# A minibinder against the acidic face of a DUF3828 domain-containing protein

The binder covered a surface of the target, a DUF3828 domain-containing protein, built mostly from loops and edged by helices. Aspartates and glutamates crowded this surface, with a glutamine and a few nonpolar side chains among them.

Target sequence: MRKLFPLLLLATALHQPLALADCTSSPKPVAEAFYNWYLESFSNEKDPITDDLPHLQQYVTEALIGRIKKQMSSPEGLEEDYFLKTQDYMDEWLTRIKVSEPQVQGTSARESVTLGNTPDTTQIVDLLLVKDKGCWKINEVLATTDQSE

Starting binder sequence: MPADLEELLERFIEEARKSPSRKEFRRARQKLMEILSSDPDVSPREVKEAFREFFKRFRRVRLEFRERKEQ

Backbone model:
């Protein structure tokens, strides 16, 4: 005990960011932290996939980043923001982020994120997360609406 | 896309090159919606296509603008 306390405080986390140290327990805090950060970045005129890739990599798998970048460079391009599944954002979303309880199956998880709380301006996305080297990360985002065909 | 919609989009995109912020995107999108929704010759499908293309081009303009600021 006595000889390990100072060394444990200095012992390596694989990454120094505090979010990675907390990513092992549940996918819900990961999604909450991600959408709070992403929307704040978005509202500050940043594009995280080009402006803050290291921070994005803490929340999102390399596989998903690769798929997004490939689509960005394709003739089709991106017709909306990948993570928001819309072309813009509403200011109310910055303080109205709700993440459902996750459905966890082994190293995979599903949960929904609701942005906003006004029916006409609410956006809902579905997340697929995977546990990647001990950390939950977003691996897919799908647009969802009630009764979506 | 019809040539007249293409020309309209190019005018909006050329203006955006000056300062392609997300605030400018919101403003330009609102103006584009007003123009397209008042035009009886533009179908709802054509409106959707125009907005998809506008978003794609605006995003490219933003990326190019930030690259030029590095110089």
């Amino acid at each position: 005990m006595r000889k390990l306390f100072p060394l444990l405080l200095l012992a390596t986390a694989l990454h120094q960011p505090l979010a990675l140290a907390d990513c092992t327990s549940s996918p819900k805090p990961v999604a909450e932290a991600f959408y709070n950060w992403y929307l704040e970045s978005f509202s500050n005129e940043k594009d995280p996939i080009t402006d803050d890739l290291p921070h994005l990599q803490q929340y999102v798998t390399e596989a998903l980043i690769g798929r997004i970048k490939k689509q960005m460079s394709s003739p089709e391009g991106l017709e909306e923001d990948y993570f928001l599944k819309t072309q813009d954002y509403m200011d109310e979303w910055l303080t109205r982020i709700k993440v459902s309880e996750p459905q966890v199956q082994g190293t995979s998880a599903r949960e929904s994120v609701t942005l906003g709380n006004t029916p006409d301006t609410t956006q809902i996305v579905d997340l697929l997360l995977v546990k990647d080297k001990g950390c939950w990360k977003i691996n897919e985002v799908l647009a969802t609406t009630d009764q979506s065909e | 896309m019809p040539a007249d919609l293409e020309e309209l989009l190019e005018r909006f995109i050329e203006e955006a090159r000056k300062s392609p912020s997300r605030k400018e995107f919101r403003r330009a999108r609102q103006k584009l919606m007003e123009i397209l929704s008042s035009d009886p010759d533009v179908s709802p499908r054509e409106v959707k296509e125009a907005f998809r293309e506008f978003f794609k081009r605006f995003r490219r303009v933003r990326l190019e603008f930030r690259e030029r600021k590095e110089q």

The 71-residue binder met the target with its second and third helices. All structures and binding effects described here were predicted by a model, and none was measured. Each round altered the incumbent, meaning the best design up to that point.

## The target loops around Gln87 and Glu79

Round 1 examined arginine 29 to tyrosine, and predicted binding was diminished. In the binder's second helix, Arg29 had donated a hydrogen bond to target Gln87. The variant could not be placed reliably on the target, so its contacts were unknown. A rigid, neutral ring may have been a poor substitute for a flexible cation on so acidic a surface.

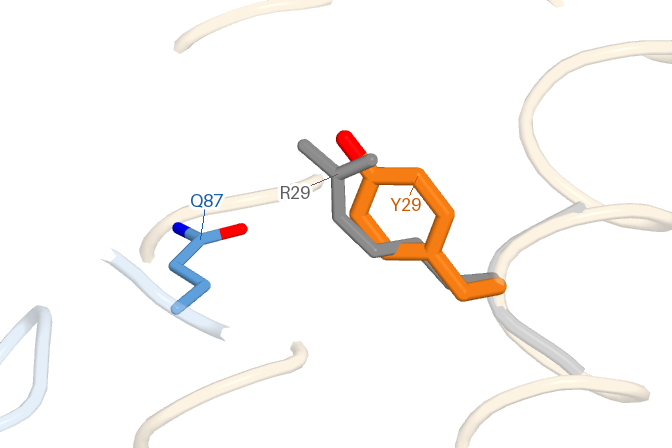
Arginine 29 to tyrosine is overlaid on the earlier pose near target Gln87, with the old side chain gray, the new one orange and the target's residues blue. Each close-up shows one of several predicted models, with close polar atoms joined by dashes; the discussion ignores those that don't recur across predictions.

In round 2, lysine 56 to tryptophan gave a weaker predicted binder than the incumbent. From the third helix, Lys56 had lain along target Gly77, Leu78 and Glu79 and hydrogen-bonded to the backbone of Glu76. No dependable arrangement emerged with tryptophan. Lysine's slender chain and polar tip plausibly fitted this loop better than a broad indole.

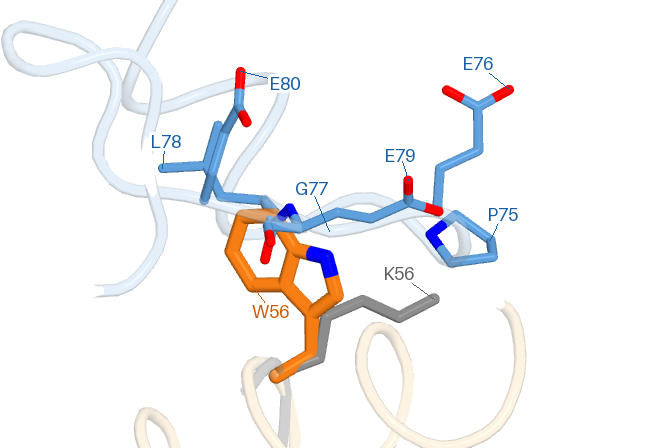
Lysine 56 to tryptophan is overlaid on the earlier pose beside target Pro75 through Glu80.

Round 3 combined arginine 26 to glutamate, arginine 29 to glutamate and leucine 63 to methionine, which seemed to disfavor complex formation in the model. Binder Arg26 had formed salt bridges with target Asp88 and Asp91 and a hydrogen bond to the Tyr89 backbone. Binder Arg29 had bonded to target Gln87, while Leu63 only grazed target Asp47 and Thr50. The variant's placement was uncertain. Charge repulsion was a likely cause, although no single substitution could be blamed.

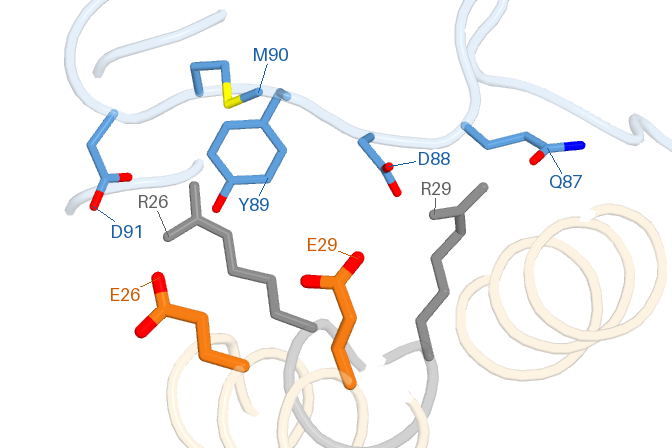
Arginines 26 and 29 to glutamate are shown with target Gln87 through Asp91.

Round 4 tested phenylalanine 25 to tyrosine, which enhanced predicted binding. Phe25, in the second helix, had rested against target Gln87. Tyrosine kept that contact and added a hydrogen bond to the Gln87 backbone, so its hydroxyl probably explained the gain. Elsewhere, target Asp47 exchanged its salt bridge with binder Arg59 for bridges with Arg22 and Arg62, and binder Phe55 reached target Asp81. This variant replaced the starting design as the incumbent.

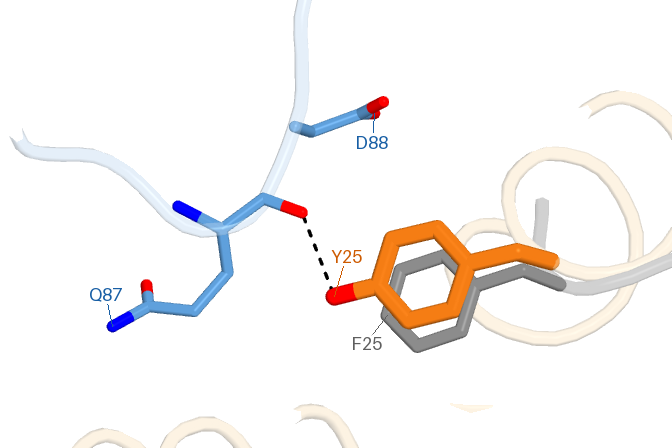
Phenylalanine 25 to tyrosine is shown with target Gln87 and Asp88.

## The acidic patch from Glu45 to Asp51 of the target

In round 5, arginine 66 to alanine was predicted to bind about as well as the incumbent, and it was not kept. Alanine gave up the salt bridges from this third-helix position to target Asp47 and Asp51, and binder Arg62 lost its links to target Glu45 and Asp47. Other contacts may have compensated: binder Arg59 regained target Asp47, and binder Arg26 added a hydrogen bond to target Tyr89.

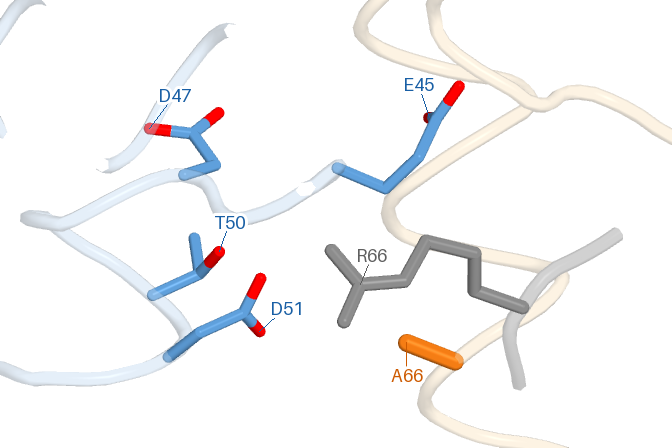
Arginine 66 to alanine is shown with target Glu45, Asp47, Thr50 and Asp51.

Round 6 brought serine 21 to valine, arginine 57 to tyrosine and arginine 59 to alanine, which together seemed to favor the modelled complex. Binder loop position 21 brushed target Glu45 before and after, position 57 had no lasting contact, and position 59 lost a marginal touch on target Met72.

Binder Leu63 now settled against target Met72 and Arg66 against target Asp51, while Arg26 gained a hydrogen bond to target Tyr89. Binder Arg22 and Tyr25 lost some contacts. The interface may have settled differently, but the credit could not be divided, and all three substitutions were carried forward.

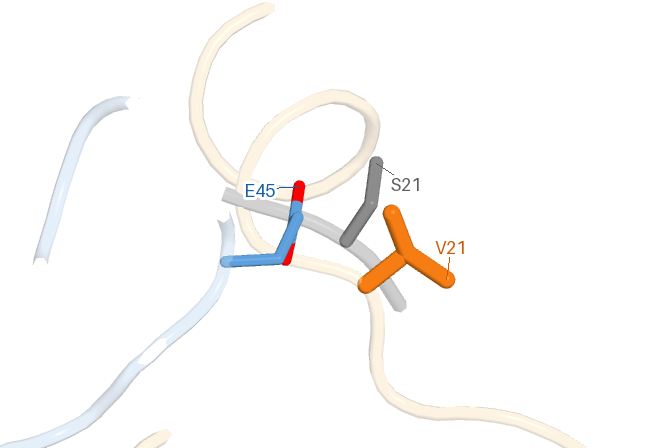
Serine 21 to valine is shown with target Glu45.

## Binder side chains flanking target Gln87

Round 7 returned to arginine 29 to tyrosine, and predicted binding was greatly diminished. In this incumbent, Arg29 lay against target Asp88, and the tyrosine variant again lacked a trustworthy placement. The repeat suggested that positive charge near the target's carboxylates mattered even without a salt bridge.

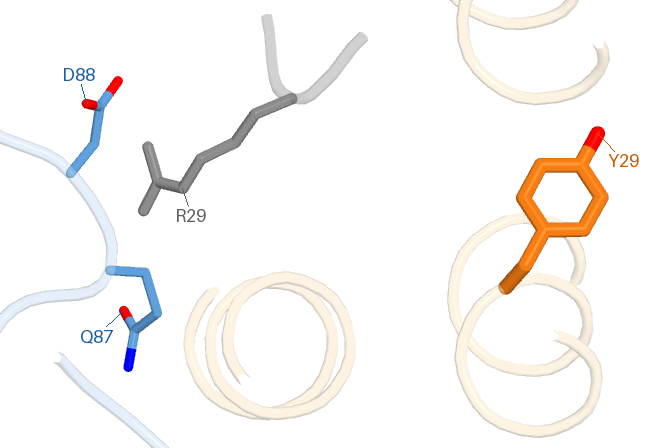
Arginine 29 to tyrosine is overlaid on the earlier pose near target Gln87 and Asp88.

In round 8, phenylalanine 51 to leucine gave a stronger predicted binder, which became the incumbent. Both side chains, on the third helix, only skimmed target Gln87, and binder Phe55 lost its contact with target Asp81. The contacts did not explain the improvement.

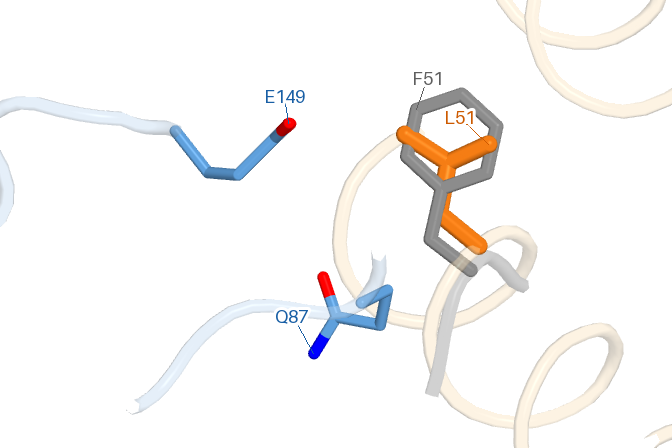
Phenylalanine 51 to leucine is shown with target Gln87 and Glu149.

## Across the target from Phe42 to Gln87

Relative to the incumbent, arginine 22 to valine in round 9 seemed to strongly disfavor the modelled complex. Arg22, in the second helix, had leaned on target Phe42, bridged to Asp47 and used its own backbone to hydrogen-bond with target Glu45. Valine retained only the Phe42 contact, and binder Arg62 also lost its bonds to target Glu45. New packing by binder Phe55 and Lys56 apparently could not repay these polar losses.

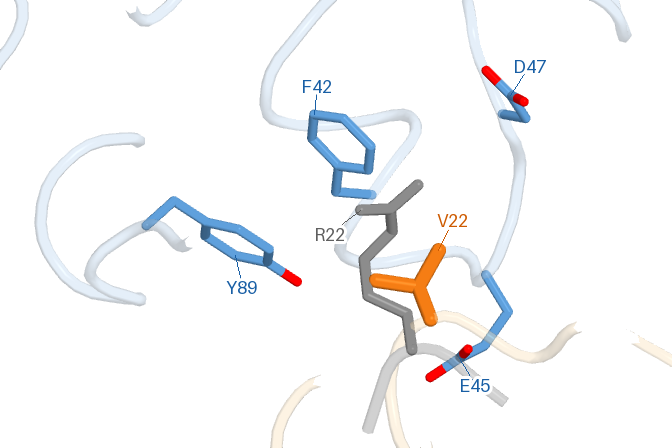
Arginine 22 to valine is shown with target Phe42, Glu45, Asp47 and Tyr89.

Round 10 examined arginine 22 to valine with lysine 31 to alanine and aspartate 41 to glycine, and predicted binding fell. Val22 touched target Phe42 and Asp47 but could form no salt bridge, and hydrogen bonds to target Glu45 were lost. The drop was smaller than with valine alone, so the other two substitutions seemed jointly to soften it. Neither position held a target contact that explained why.

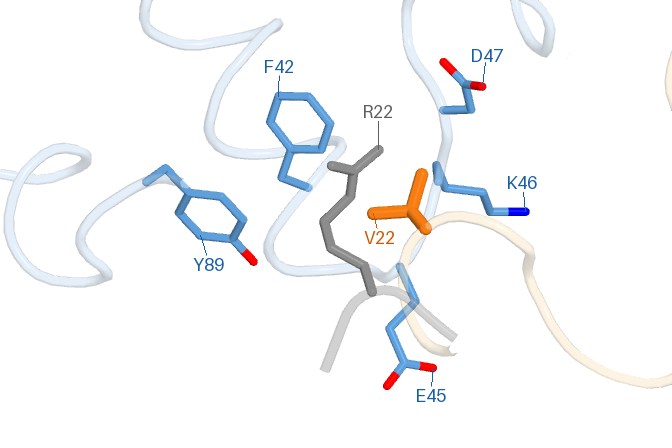
Arginine 22 to valine is shown with target Phe42, Glu45, Lys46, Asp47 and Tyr89.

In round 11, leucine 51 to asparagine produced a stronger binder in the prediction and was carried forward. Where leucine had hardly reached target Gln87, asparagine packed against it and formed a hydrogen bond. An amide can both donate and accept such bonds, which probably made it the better partner for glutamine. Binder Phe55 also recovered target Asp81, although binder Glu53 came close to the like charge of target Glu79.

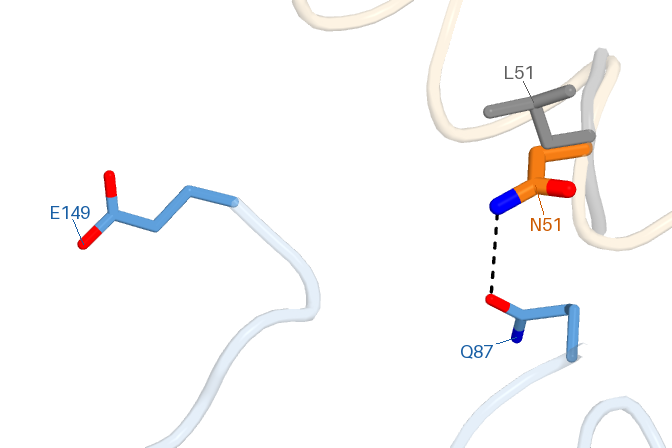
Leucine 51 to asparagine is shown with target Gln87 and Glu149.

## The entry to the binder's second helix

Serine 19 to glutamate, in round 12, seemed to leave predicted complex formation essentially unaffected, and the incumbent stayed. Neither residue at this loop position engaged the target steadily, which probably explained why the added negative charge was tolerated.

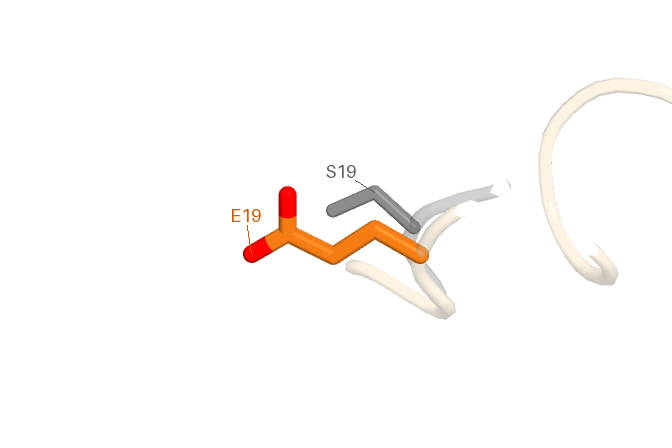
Serine 19 to glutamate is shown with no target residue close enough to draw.

Round 13 tested arginine 22 to isoleucine, which diminished computed binding. Ile22 packed against target Phe42 and Glu45 and preserved the backbone hydrogen bond, but the salt bridge to target Asp47 was gone. Binder Arg62 let go of target Glu45 and bridged to Asp51, while binder Arg29 bridged to target Asp88. Isoleucine apparently replaced the nonpolar stem of arginine but could not stand in for its charged tip.

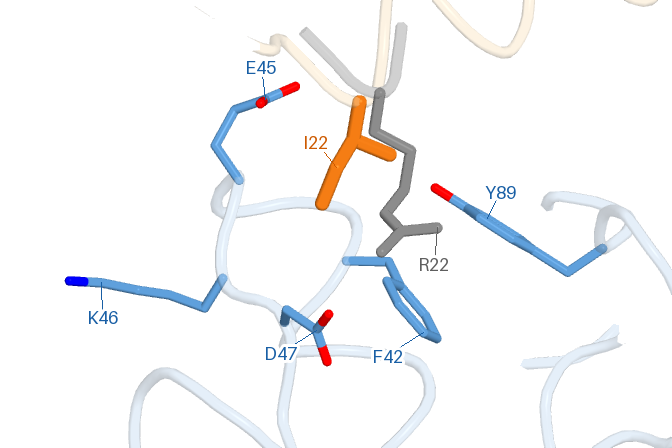
Arginine 22 to isoleucine is shown with target Phe42, Glu45, Lys46, Asp47 and Tyr89.

In round 14, lysine 23 to glutamate made an about equally effective predicted binder and was not adopted. Both residues hydrogen-bonded to target Glu45 through their own backbone. Such a bond depends little on the side chain, which likely allowed the charge reversal.

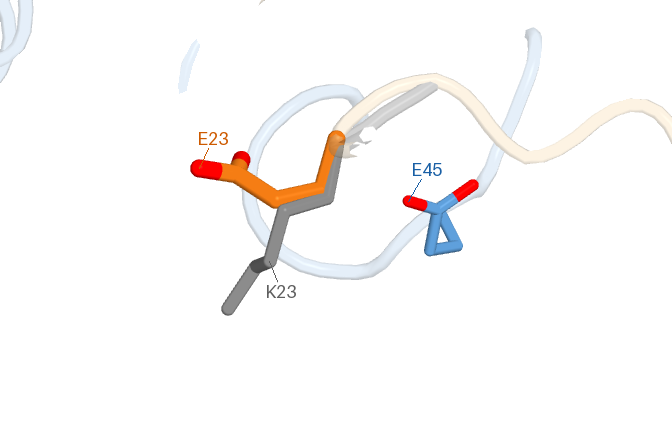
Lysine 23 to glutamate is shown with target Glu45.

Round 15 repeated arginine 22 to valine, now alongside binder Asn51, and it seemed to strongly disfavor the predicted complex. Arginine had again engaged target Phe42, Glu45 and Asp47, whereas the valine variant could not be positioned with any certainty. The gain at position 51 evidently had not made this long cation dispensable.

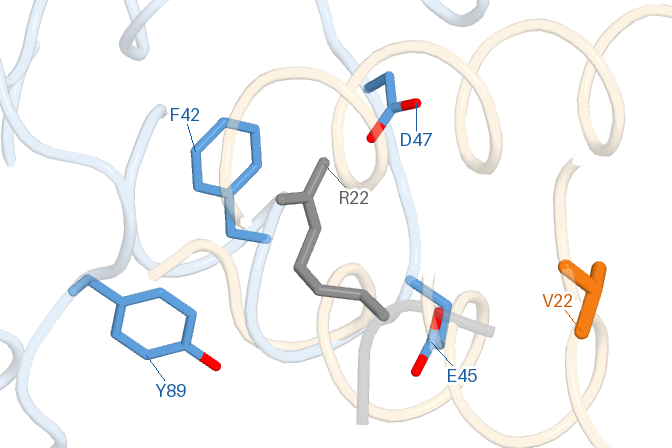
Arginine 22 to valine is overlaid on the earlier pose near target Phe42, Glu45, Asp47 and Tyr89.

## The binder's helices behind and along the interface

Round 16 examined phenylalanine 65 to glutamate, and modelled binding was reduced. Neither side chain kept a contact with the target, though binder Arg62 stopped packing against target Asp47. Replacing an aromatic ring with a charge may have disturbed the support of the third helix.

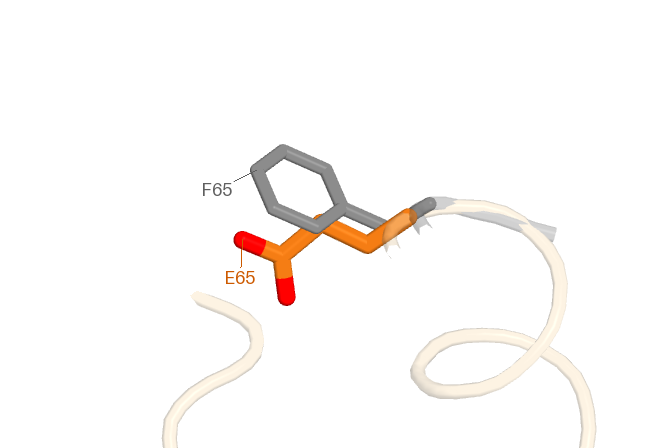
Phenylalanine 65 to glutamate is shown with no target residue close enough to draw.

In round 17, glutamate 7 to alanine yielded a weaker predicted binder. This first-helix position had no stable target contact before or after, so the interface offered no explanation.

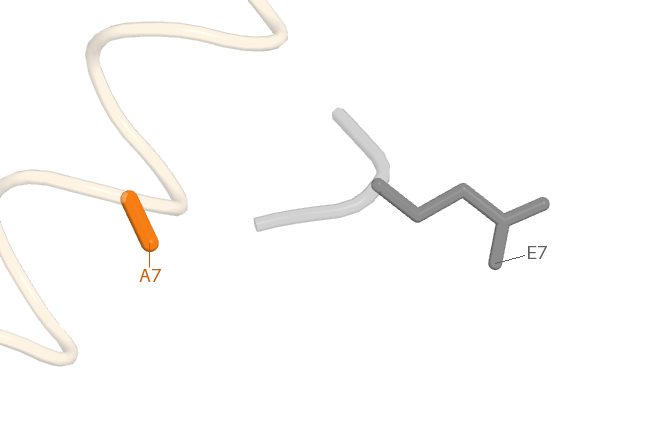
Glutamate 7 to alanine is shown with the old binder overlaid on the new pose and no target residue nearby.

Round 18 joined arginine 22 to valine, alanine 28 to leucine and arginine 29 to tyrosine, which seemed to heavily disfavor complex formation in the model. Val22 lay against target Phe42, Glu45 and Asp47, Tyr29 lay against target Gln87 and Asp88, and position 28 still had no steady partner. However, the salt bridge from position 22 vanished, as did the backbone bonds from positions 22 and 23 to target Glu45 and the bond from binder Asn51 to target Gln87. Packing appeared a poor exchange for polar contacts, although each substitution's share was unresolved.

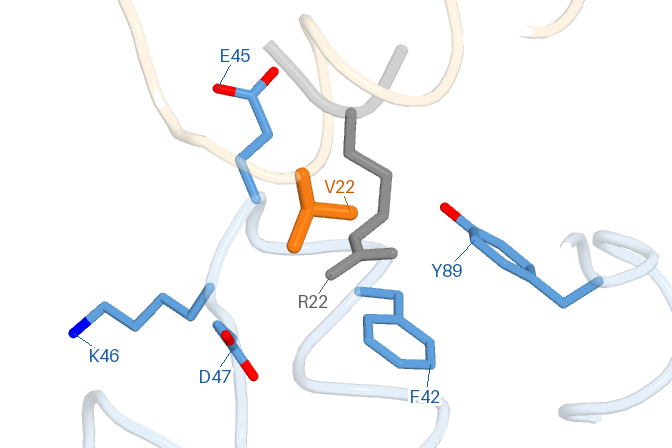
Arginine 22 to valine is shown among target Phe42, Glu45, Lys46, Asp47 and Tyr89.

## The interface as a whole

The best design was the incumbent from round 11, predicted to bind far better than the start. It carried serine 21 to valine, phenylalanine 25 to tyrosine, phenylalanine 51 to asparagine (by way of leucine), arginine 57 to tyrosine and arginine 59 to alanine.

Final binder sequence: MPADLEELLERFIEEARKSPVRKEYRRARQKLMEILSSDPDVSPREVKEANREFFKYFARVRLEFRERKEQ

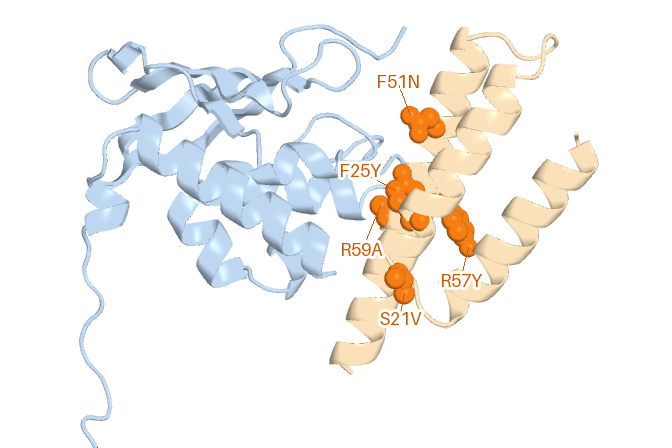
The final complex is shown with the target pale blue, the binder pale orange and the side chains that differ from the start as orange spheres.

The predictions favored long, positively charged side chains facing the target's carboxylates. In the confidently modelled final interface, binder Arg22 spanned target Phe42, Glu45 and Asp47, Arg26 paired with target Asp88 and Asp91, and Arg29 rested on target Asp88. Around target Gln87, they favored neutral hydrogen-bonding groups, namely tyrosine at binder position 25 and asparagine at 51.

On the binder's third helix, Arg52, Phe55 and Lys56 covered the target loop around Glu79, Leu63 met target Met72, and Arg62 and Arg66 engaged the target's acidic patch from Glu45 to Asp51. Of these binder residues, only Lys56 and Arg66 were varied alone: lysine was preferred to tryptophan, while Arg66 could be replaced by alanine with little predicted effect.

The predictions argued against branched nonpolar residues at binder position 22, bulky aromatics at 29 and 56, and probably acids at 26 and 29. Glutamate was tolerated at 19 and 23, where the side chain held no target contact. Lack of contact did not guarantee freedom, however, since replacing binder Glu7 or Phe65 also weakened predicted binding.